Mutations in an antibody Fv directed at a DUF3006 domain-containing protein

The target is a DUF3006 domain-containing protein from Halalkalibacter oceani.

Target sequence: MKAVIDRIVDQAFVVLLVGTEEKEMIFPKEAFSFPVKEGLQLDIELAGDQLLRAKKADTPNKADPLERLRKRQHSRYKRKER

Starting Fv, numbered sequentially along each chain: VH: QVQLVQSGAEVKKPGASVKVSCKASGYTFTNYLISWVRQAPGQGLEWMGVIYGNQAQRYAQKLQGRVTMTTDTSTSTAYMELRSLRSDDTAVYYCARYHQPSISVWGQGTTVTVSS VL: DIQMTQSPSSLSASVGDRVTITCRASEDISKYLSWYQQKPGKAPKLLIYAASKLATGVPSRFSGSGSGTDFTLTISSLQPEDFATYYCQQSKNRSTFGQGTKLEIK

All structures here are computed, and each mutation's effect on binding is a prediction rather than a measurement.

1. The first step combines heavy Asn31→Ala (CDR-H1), heavy Tyr98→Leu (CDR-H3) and light Ser30→Gly (CDR-L1). Asn31 hydrogen-bonds to target Asp49, Tyr98 rests on target Val9, and Ser30 grazes target Glu38. Predicted binding is essentially unchanged, so the starting design remains the baseline. Ala31 still touches Asp49, while Leu98 and Gly30 make no lasting contact. Heavy Gln100 gains contacts with target Ile26 and the Glu24 backbone, perhaps offsetting the losses.

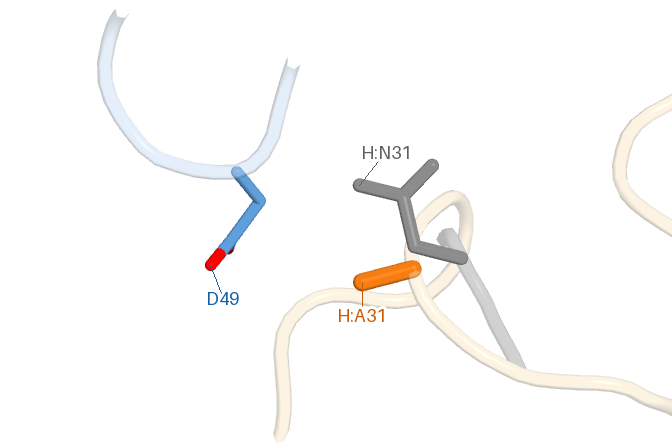
Heavy Asn31→Ala beside target Asp49, with the old side chain gray, the new one orange and the target blue. The close-ups each come from a single predicted structure, whose polar contacts are dashed; the text follows the consensus of the predictions, so the two can differ.

2. Heavy Tyr98→Asp and Gln100→Tyr (CDR-H3) accompany light Ala50→Glu (CDR-L2). The original residues touch target Val9, Glu24 and, faintly, Arg7, respectively. The set is predicted to impair binding severely and is discarded. No reliable pose emerges. Placing a carboxylate against hydrophobic Val9 could be costly, though any of the three may be responsible.

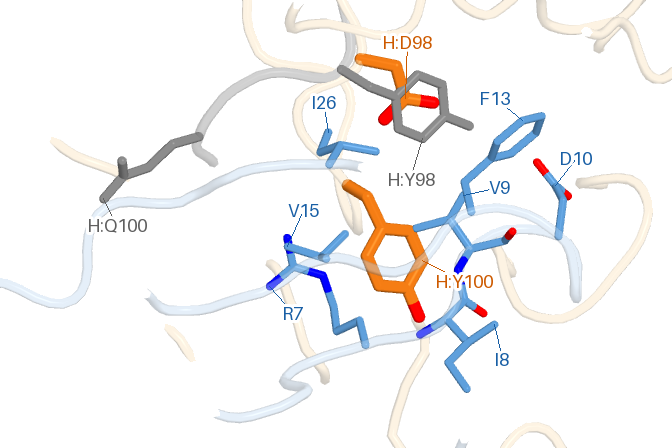
Heavy Gln100→Tyr and Tyr98→Asp laid onto the earlier pose, near target Arg7, Val9, Phe13, Val15 and Ile26.

3. Light Ser91→Arg alters a CDR-L3 residue whose backbone hydrogen-bonds to that of target Asp10. This mutation is predicted to destabilize the complex greatly and is rejected. The binder cannot be placed with confidence. A long, charged side chain may be hard to bury beside target Val9 while preserving the backbone pairing.

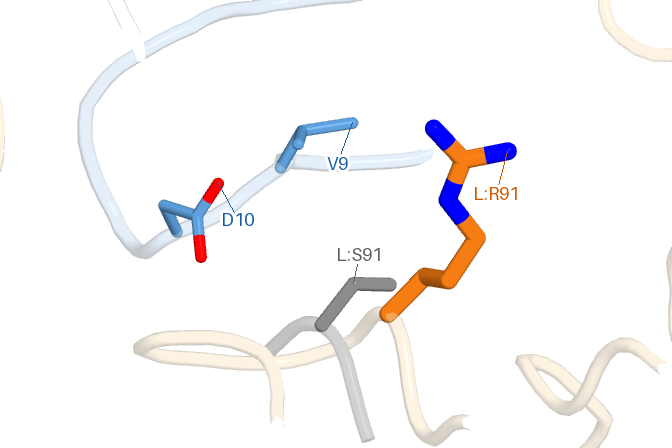
Light Ser91→Arg with target Val9 and Asp10.

4. Heavy Asn31→Lys replaces the CDR-H1 residue that hydrogen-bonds to the side chain and backbone of target Asp49. The change is predicted to diminish binding, and the baseline stands. Without a dependable pose, the cause is unclear. Step 1 tolerated losing these bonds, so the lysine itself may be unsuitable, possibly because target Lys23 is nearby.

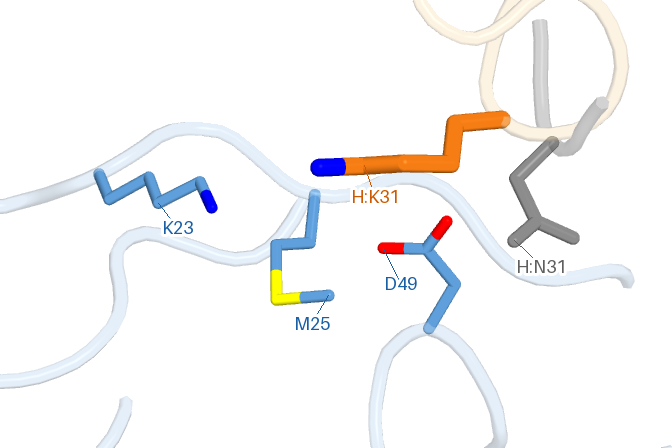
Heavy Asn31→Lys laid onto the earlier pose, with target Lys23, Met25 and Asp49.

5. Heavy Tyr52→Leu (CDR-H2) joins heavy Gln100→Arg and Pro101→Gly (CDR-H3). Tyr52 covers target Phe13, Ile26, Phe27 and Pro28 and hydrogen-bonds to the Ile26 backbone; Gln100 touches target Glu24, and Pro101 has no stable partner. Together the mutations are predicted to improve binding, and all enter the baseline. Leu52 covers the same hydrophobic patch without the hydrogen bond. Arg100 lies against target Leu17 and binds Glu24 through its backbone, an approach that flexible Gly101 may ease. A heavy Asn31 bond to the target Asp49 backbone and a salt bridge between light Lys53 and target Asp6 are lost. No single mutation can be credited.

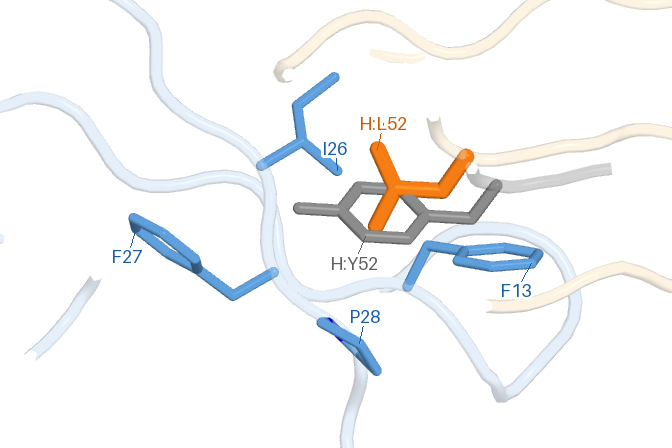
Heavy Tyr52→Leu with target Phe13, Ile26, Phe27 and Pro28.

6. This step makes heavy Ala56→Trp (CDR-H2) with light Asn93→His and Ser95→Arg (CDR-L3). Ala56 sits against target Phe13 and Pro28, Asn93 touches target Gln11, and Ser95 hydrogen-bonds to target Asp10. A large destabilization of the complex is predicted, and none is kept. No credible pose is found. Large side chains replacing small ones at positions 56 and 95 may crowd the interface.

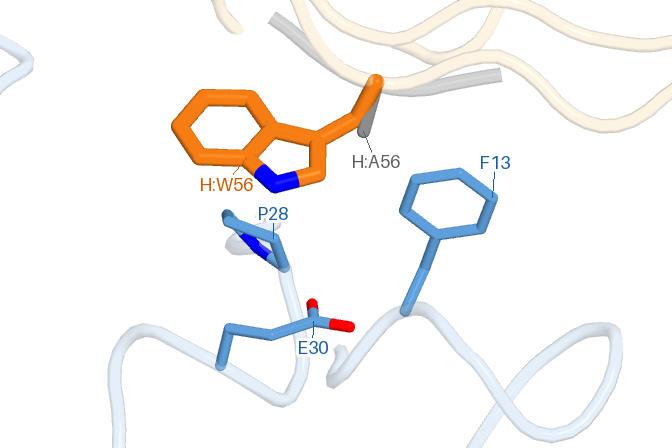
Heavy Ala56→Trp with target Phe13, Pro28 and Glu30.

7. The heavy chain receives Asn31→Phe, Arg58→Leu (CDR-H2) and Arg100→Ser. On the target, Asn31 now touches Asp49 and bonds to the Ile26 backbone, Arg58 touches Ala12 and Phe13 and bonds to the Asp10 backbone, and Arg100 engages Leu17 and Glu24. The combination is predicted to impair binding and is dropped. Phe31 spreads over target Lys23, Met25 and Asp49, Leu58 touches Asp10 and Phe13, and Ser100 hydrogen-bonds to Arg7 and Glu24. These contacts may not repay the loss of two arginines facing an acidic surface.

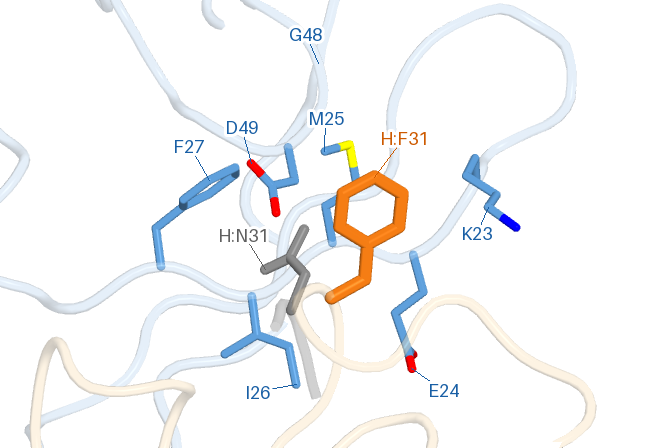
Heavy Asn31→Phe with target Lys23, Met25, Ile26 and Asp49.

8. Light Lys31→Asp reverses the charge of a CDR-L1 residue that has no consistent target contact. The mutation is predicted to boost binding and joins the baseline. Asp31 forms a salt bridge with target Arg7. That attraction, along with removal of a positive charge near the arginine, apparently outweighs the proximity of negatively charged target Glu38.

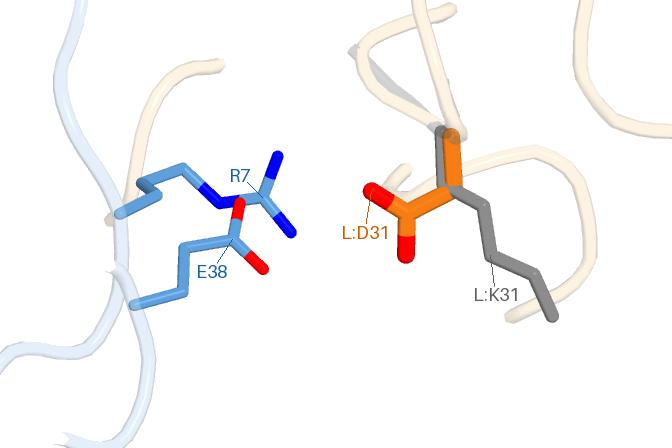
Light Lys31→Asp with target Arg7 and Glu38.

9. Heavy Leu33→Ile (CDR-H1) is combined with light Tyr32→Phe (CDR-L1) and Ser95→Trp. Leu33 contacts target Val9, Phe13 and Ile26. Tyr32 lies against target Arg7, Ile8 and Glu38, hydrogen-bonding to Glu38 and the Ile8 backbone, while the Ser95 backbone bonds to target Asp10. The trio is predicted to diminish binding sharply and is not retained. Ile33 loses Val9, Phe32 lacks the hydroxyl for either hydrogen bond, and Trp95 leans on Val9 and Asp10 without the backbone bond. Those losses probably outweigh a new salt bridge from heavy Arg58 to Asp10.

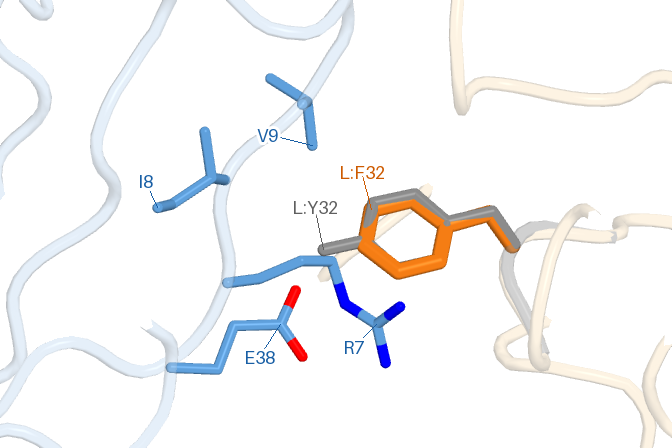
Light Tyr32→Phe with target Arg7, Ile8, Val9 and Glu38, the old binder laid onto the new pose.

10. Heavy Leu33→Phe and Gly101→Tyr are made with light Ala50→Thr. Leu33 sits on target Val9, Phe13 and Ile26; Gly101 brushes target Arg7 and Val9, and Ala50 brushes Arg7. Binding is predicted to be strongly impaired, leaving the baseline in place. The pose shifts: Phe33 keeps the same partners, Tyr101 just reaches target Asp6, Thr50 still skims Arg7, and heavy Arg100 gains a salt bridge with target Glu24. The added bulk may displace the binder from its preferred seat.

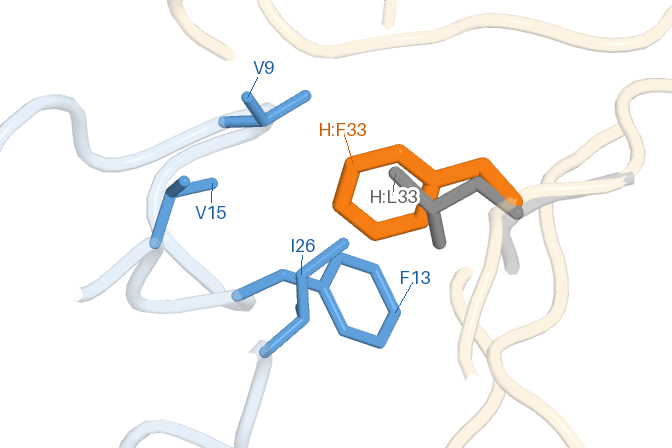
Heavy Leu33→Phe with target Val9, Phe13, Val15 and Ile26, the old binder laid onto the new pose.

11. Heavy His99→Arg and Arg100→Leu (CDR-H3) accompany light Tyr32→Phe. His99 hydrogen-bonds to target Glu24; Arg100 engages target Leu17 and Glu24 and here forms a salt bridge with Asp6; Tyr32 bonds to target Ile8 and Glu38. The set is predicted to destabilize the complex substantially and is rejected. Arg99 pairs with Glu24, but Leu100 gives up Asp6 and Leu17, and Phe32 again loses both hydrogen bonds. The recurrence points to the tyrosine hydroxyl without isolating it.

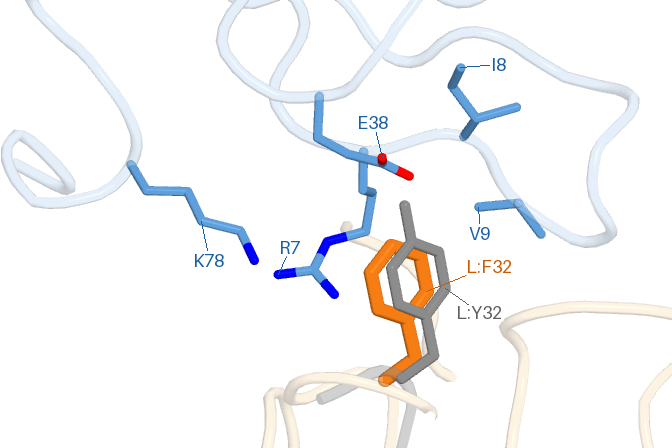
Light Tyr32→Phe with target Arg7, Ile8, Val9, Glu38 and Lys78.

12. The light chain takes Lys53→Asn and Ala55→Gln (CDR-L2) with Ser91→Met. The first two positions have no persistent contact, while Ser91 pairs with the target Asp10 backbone. This combination is predicted to stabilize the complex and becomes the baseline. Met91 preserves the pairing and adds contact with target Val9, and heavy Tyr98 now reaches target Val15 and Ile26. Asn53 grazes target Tyr77, and Gln55 stays clear. Better hydrophobic packing is a plausible cause, with neutral methionine fitting where arginine apparently did not, although its contribution is not separated.

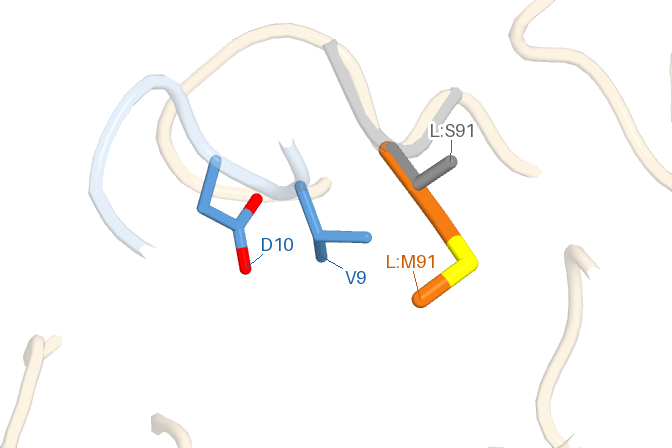
Light Ser91→Met with target Val9 and Asp10, the old binder laid onto the new pose.

13. Heavy Thr30→Ser removes a methyl group from a CDR-H1 residue that touches and hydrogen-bonds to target Asp49. The mutation is predicted to leave binding about the same and is not adopted. Ser30 keeps the hydrogen bond but not the packing, and heavy Ala56 loses target Phe13. The methyl group seems to contribute little.

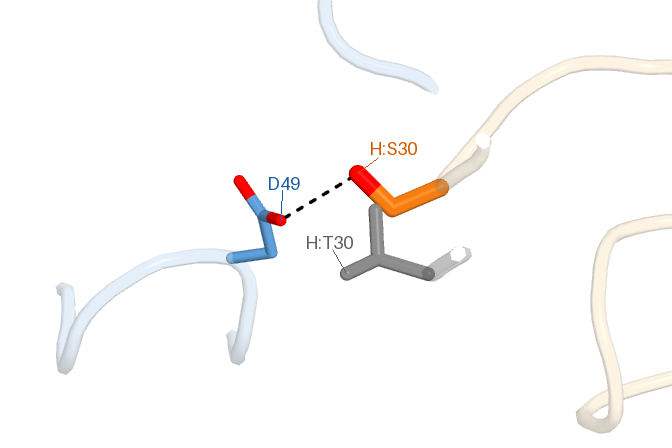
Heavy Thr30→Ser with target Asp49.

14. Light Asn93→Asp adds a charge to the CDR-L3 residue resting on target Gln11. No appreciable change in binding is predicted, so Asn93 stays. Asp93 makes the same contact, suggesting that either of these similarly shaped residues serves.

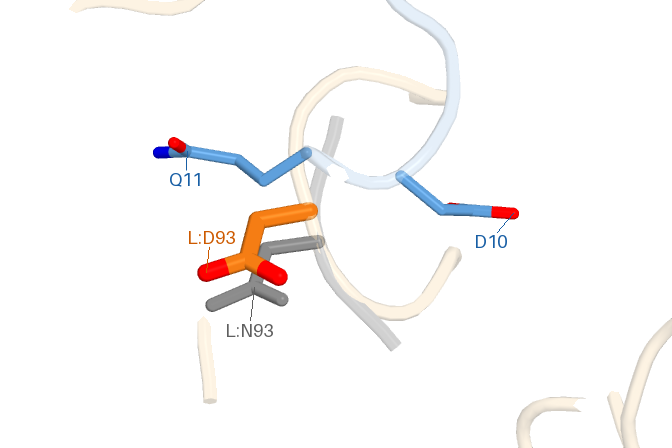
Light Asn93→Asp with target Asp10 and Gln11.

15. Heavy Tyr98→Phe joins light Tyr32→Asn and Asn53→Asp. Tyr98 contacts target Val9, Val15 and Ile26; Tyr32 engages target Arg7, Ile8 and Glu38; Asn53 skims target Tyr77. These mutations are predicted to diminish binding greatly and are discarded. Phe98 retains its partners and Asp53 settles against Tyr77, but Asn32 offers only a hydrogen bond to Arg7. Loss of the light-chain tyrosine's ring and hydroxyl is the likeliest explanation.

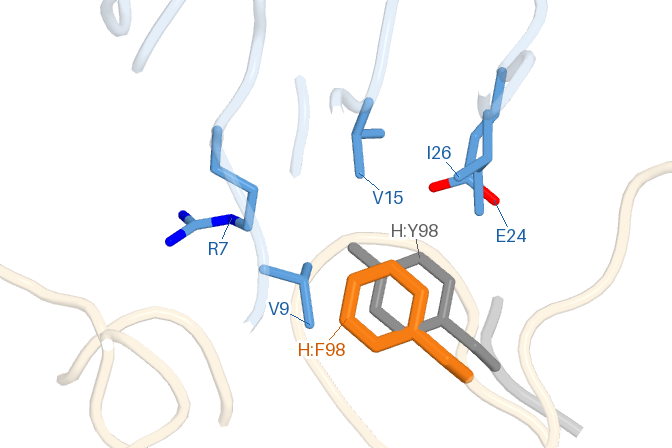
Heavy Tyr98→Phe with target Arg7, Val9, Val15, Glu24 and Ile26.

16. Light Arg94→Pro changes a CDR-L3 residue whose backbone hydrogen-bonds to target Asp10. The substitution is predicted to impair binding and is not kept. Pro94 scarcely contacts Asp10, probably because proline has no backbone NH to donate. Elsewhere, light Lys92 gains a salt bridge with target Glu38, and heavy Arg100 moves its hydrogen bond from the target Glu22 backbone to that of Arg79, apparently without compensating.

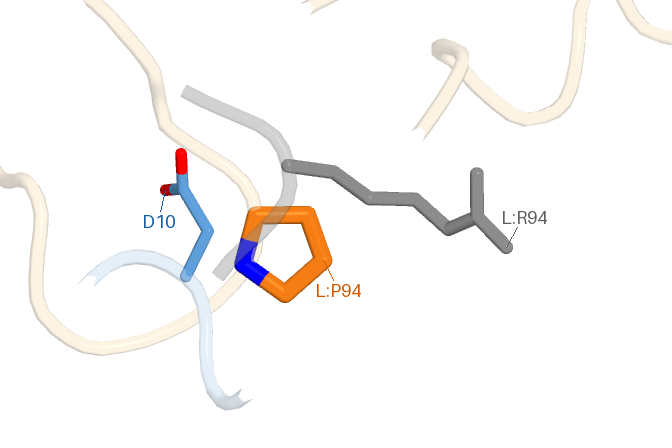
Light Arg94→Pro with target Asp10.

17. Heavy Tyr32→Gly (CDR-H1) is made with light Lys92→Tyr and Asn93→Asp. Heavy Tyr32 has no regular target contact, Lys92 pairs with the backbone of target Asp10 and Gln11, and Asn93 touches Gln11. Predicted binding is roughly preserved, and the baseline is unchanged. Gly32 remains out of contact, Tyr92 keeps the backbone bonds, and both Tyr92 and Asp93 touch Gln11. Position 92 appears to act mainly through its backbone.

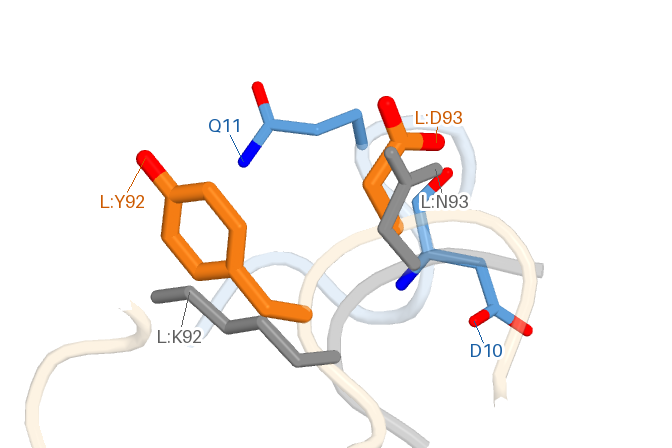
Light Lys92→Tyr and Asn93→Asp with target Asp10 and Gln11.

18. Heavy Arg58→Ala accompanies light Tyr32→Leu and Arg94→Gln. Arg58 lies against target Phe13, Tyr32 engages target Arg7, Ile8 and Glu38, and the Arg94 backbone bonds to target Asp10. The set is predicted to destabilize the complex severely and is rejected. No trustworthy pose is obtained. Leucine cannot reproduce the tyrosine's hydrogen bonds, but removing two arginines may also contribute.

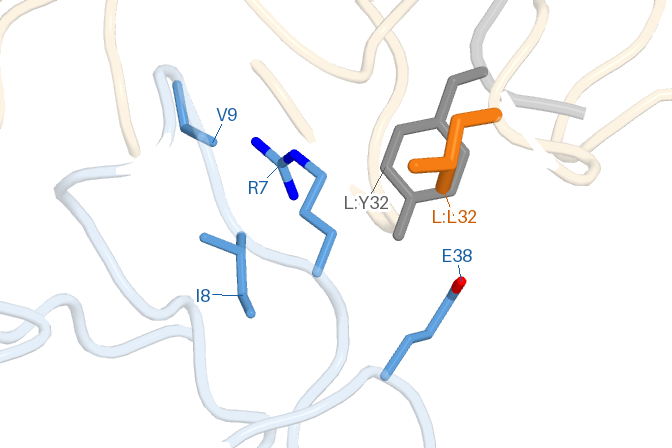
Light Tyr32→Leu with target Arg7, Ile8, Val9 and Glu38.

The best design is the baseline from step 12, carrying heavy Tyr52→Leu, Gln100→Arg and Pro101→Gly with light Lys31→Asp, Lys53→Asn, Ala55→Gln and Ser91→Met. Its interface is modelled with confidence, and it is predicted to bind far better than the starting Fv.

Final sequence: VH: QVQLVQSGAEVKKPGASVKVSCKASGYTFTNYLISWVRQAPGQGLEWMGVILGNQAQRYAQKLQGRVTMTTDTSTSTAYMELRSLRSDDTAVYYCARYHRGSISVWGQGTTVTVSS VL: DIQMTQSPSSLSASVGDRVTITCRASEDISDYLSWYQQKPGKAPKLLIYAASNLQTGVPSRFSGSGSGTDFTLTISSLQPEDFATYYCQQMKNRSTFGQGTKLEIK

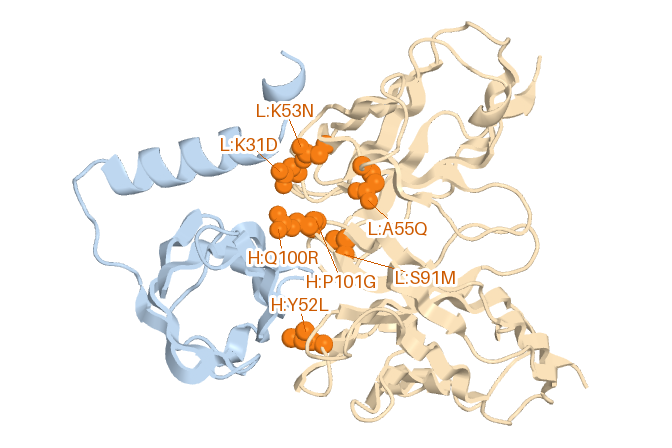
The final complex, with the target pale blue, the binder pale orange and side chains that differ from the start as orange spheres.

The predictions favor closely fitted hydrophobic side chains over target Val9, Phe13, Val15 and Ile26 through Pro28, supplied by heavy Leu33, Val50, Leu52, Ala56 and Tyr98 and light Met91. At target Arg7, they favor an acidic light residue 31 next to light Tyr32, which hydrogen-bonds to target Ile8 and Glu38. Every variant lacking that tyrosine fares far worse, though always alongside other mutations. Target Asp10 and Gln11 are held chiefly by the backbone of light residues 91 to 95, with some side-chain freedom at 92 and 93. Polar partners complete the interface: heavy His99 and Arg100 at target Glu24 and Glu22, and a hydroxyl at heavy 30 for target Asp49.

The predictions disfavor arginine at light 91, proline at light 94 and lysine at heavy 31. Less certainly, because the mutations came in groups, they also disfavor replacing heavy Leu33, Arg58 or Arg100, placing a charge at heavy 98, and adding bulk at heavy 56, heavy 101 or light 95.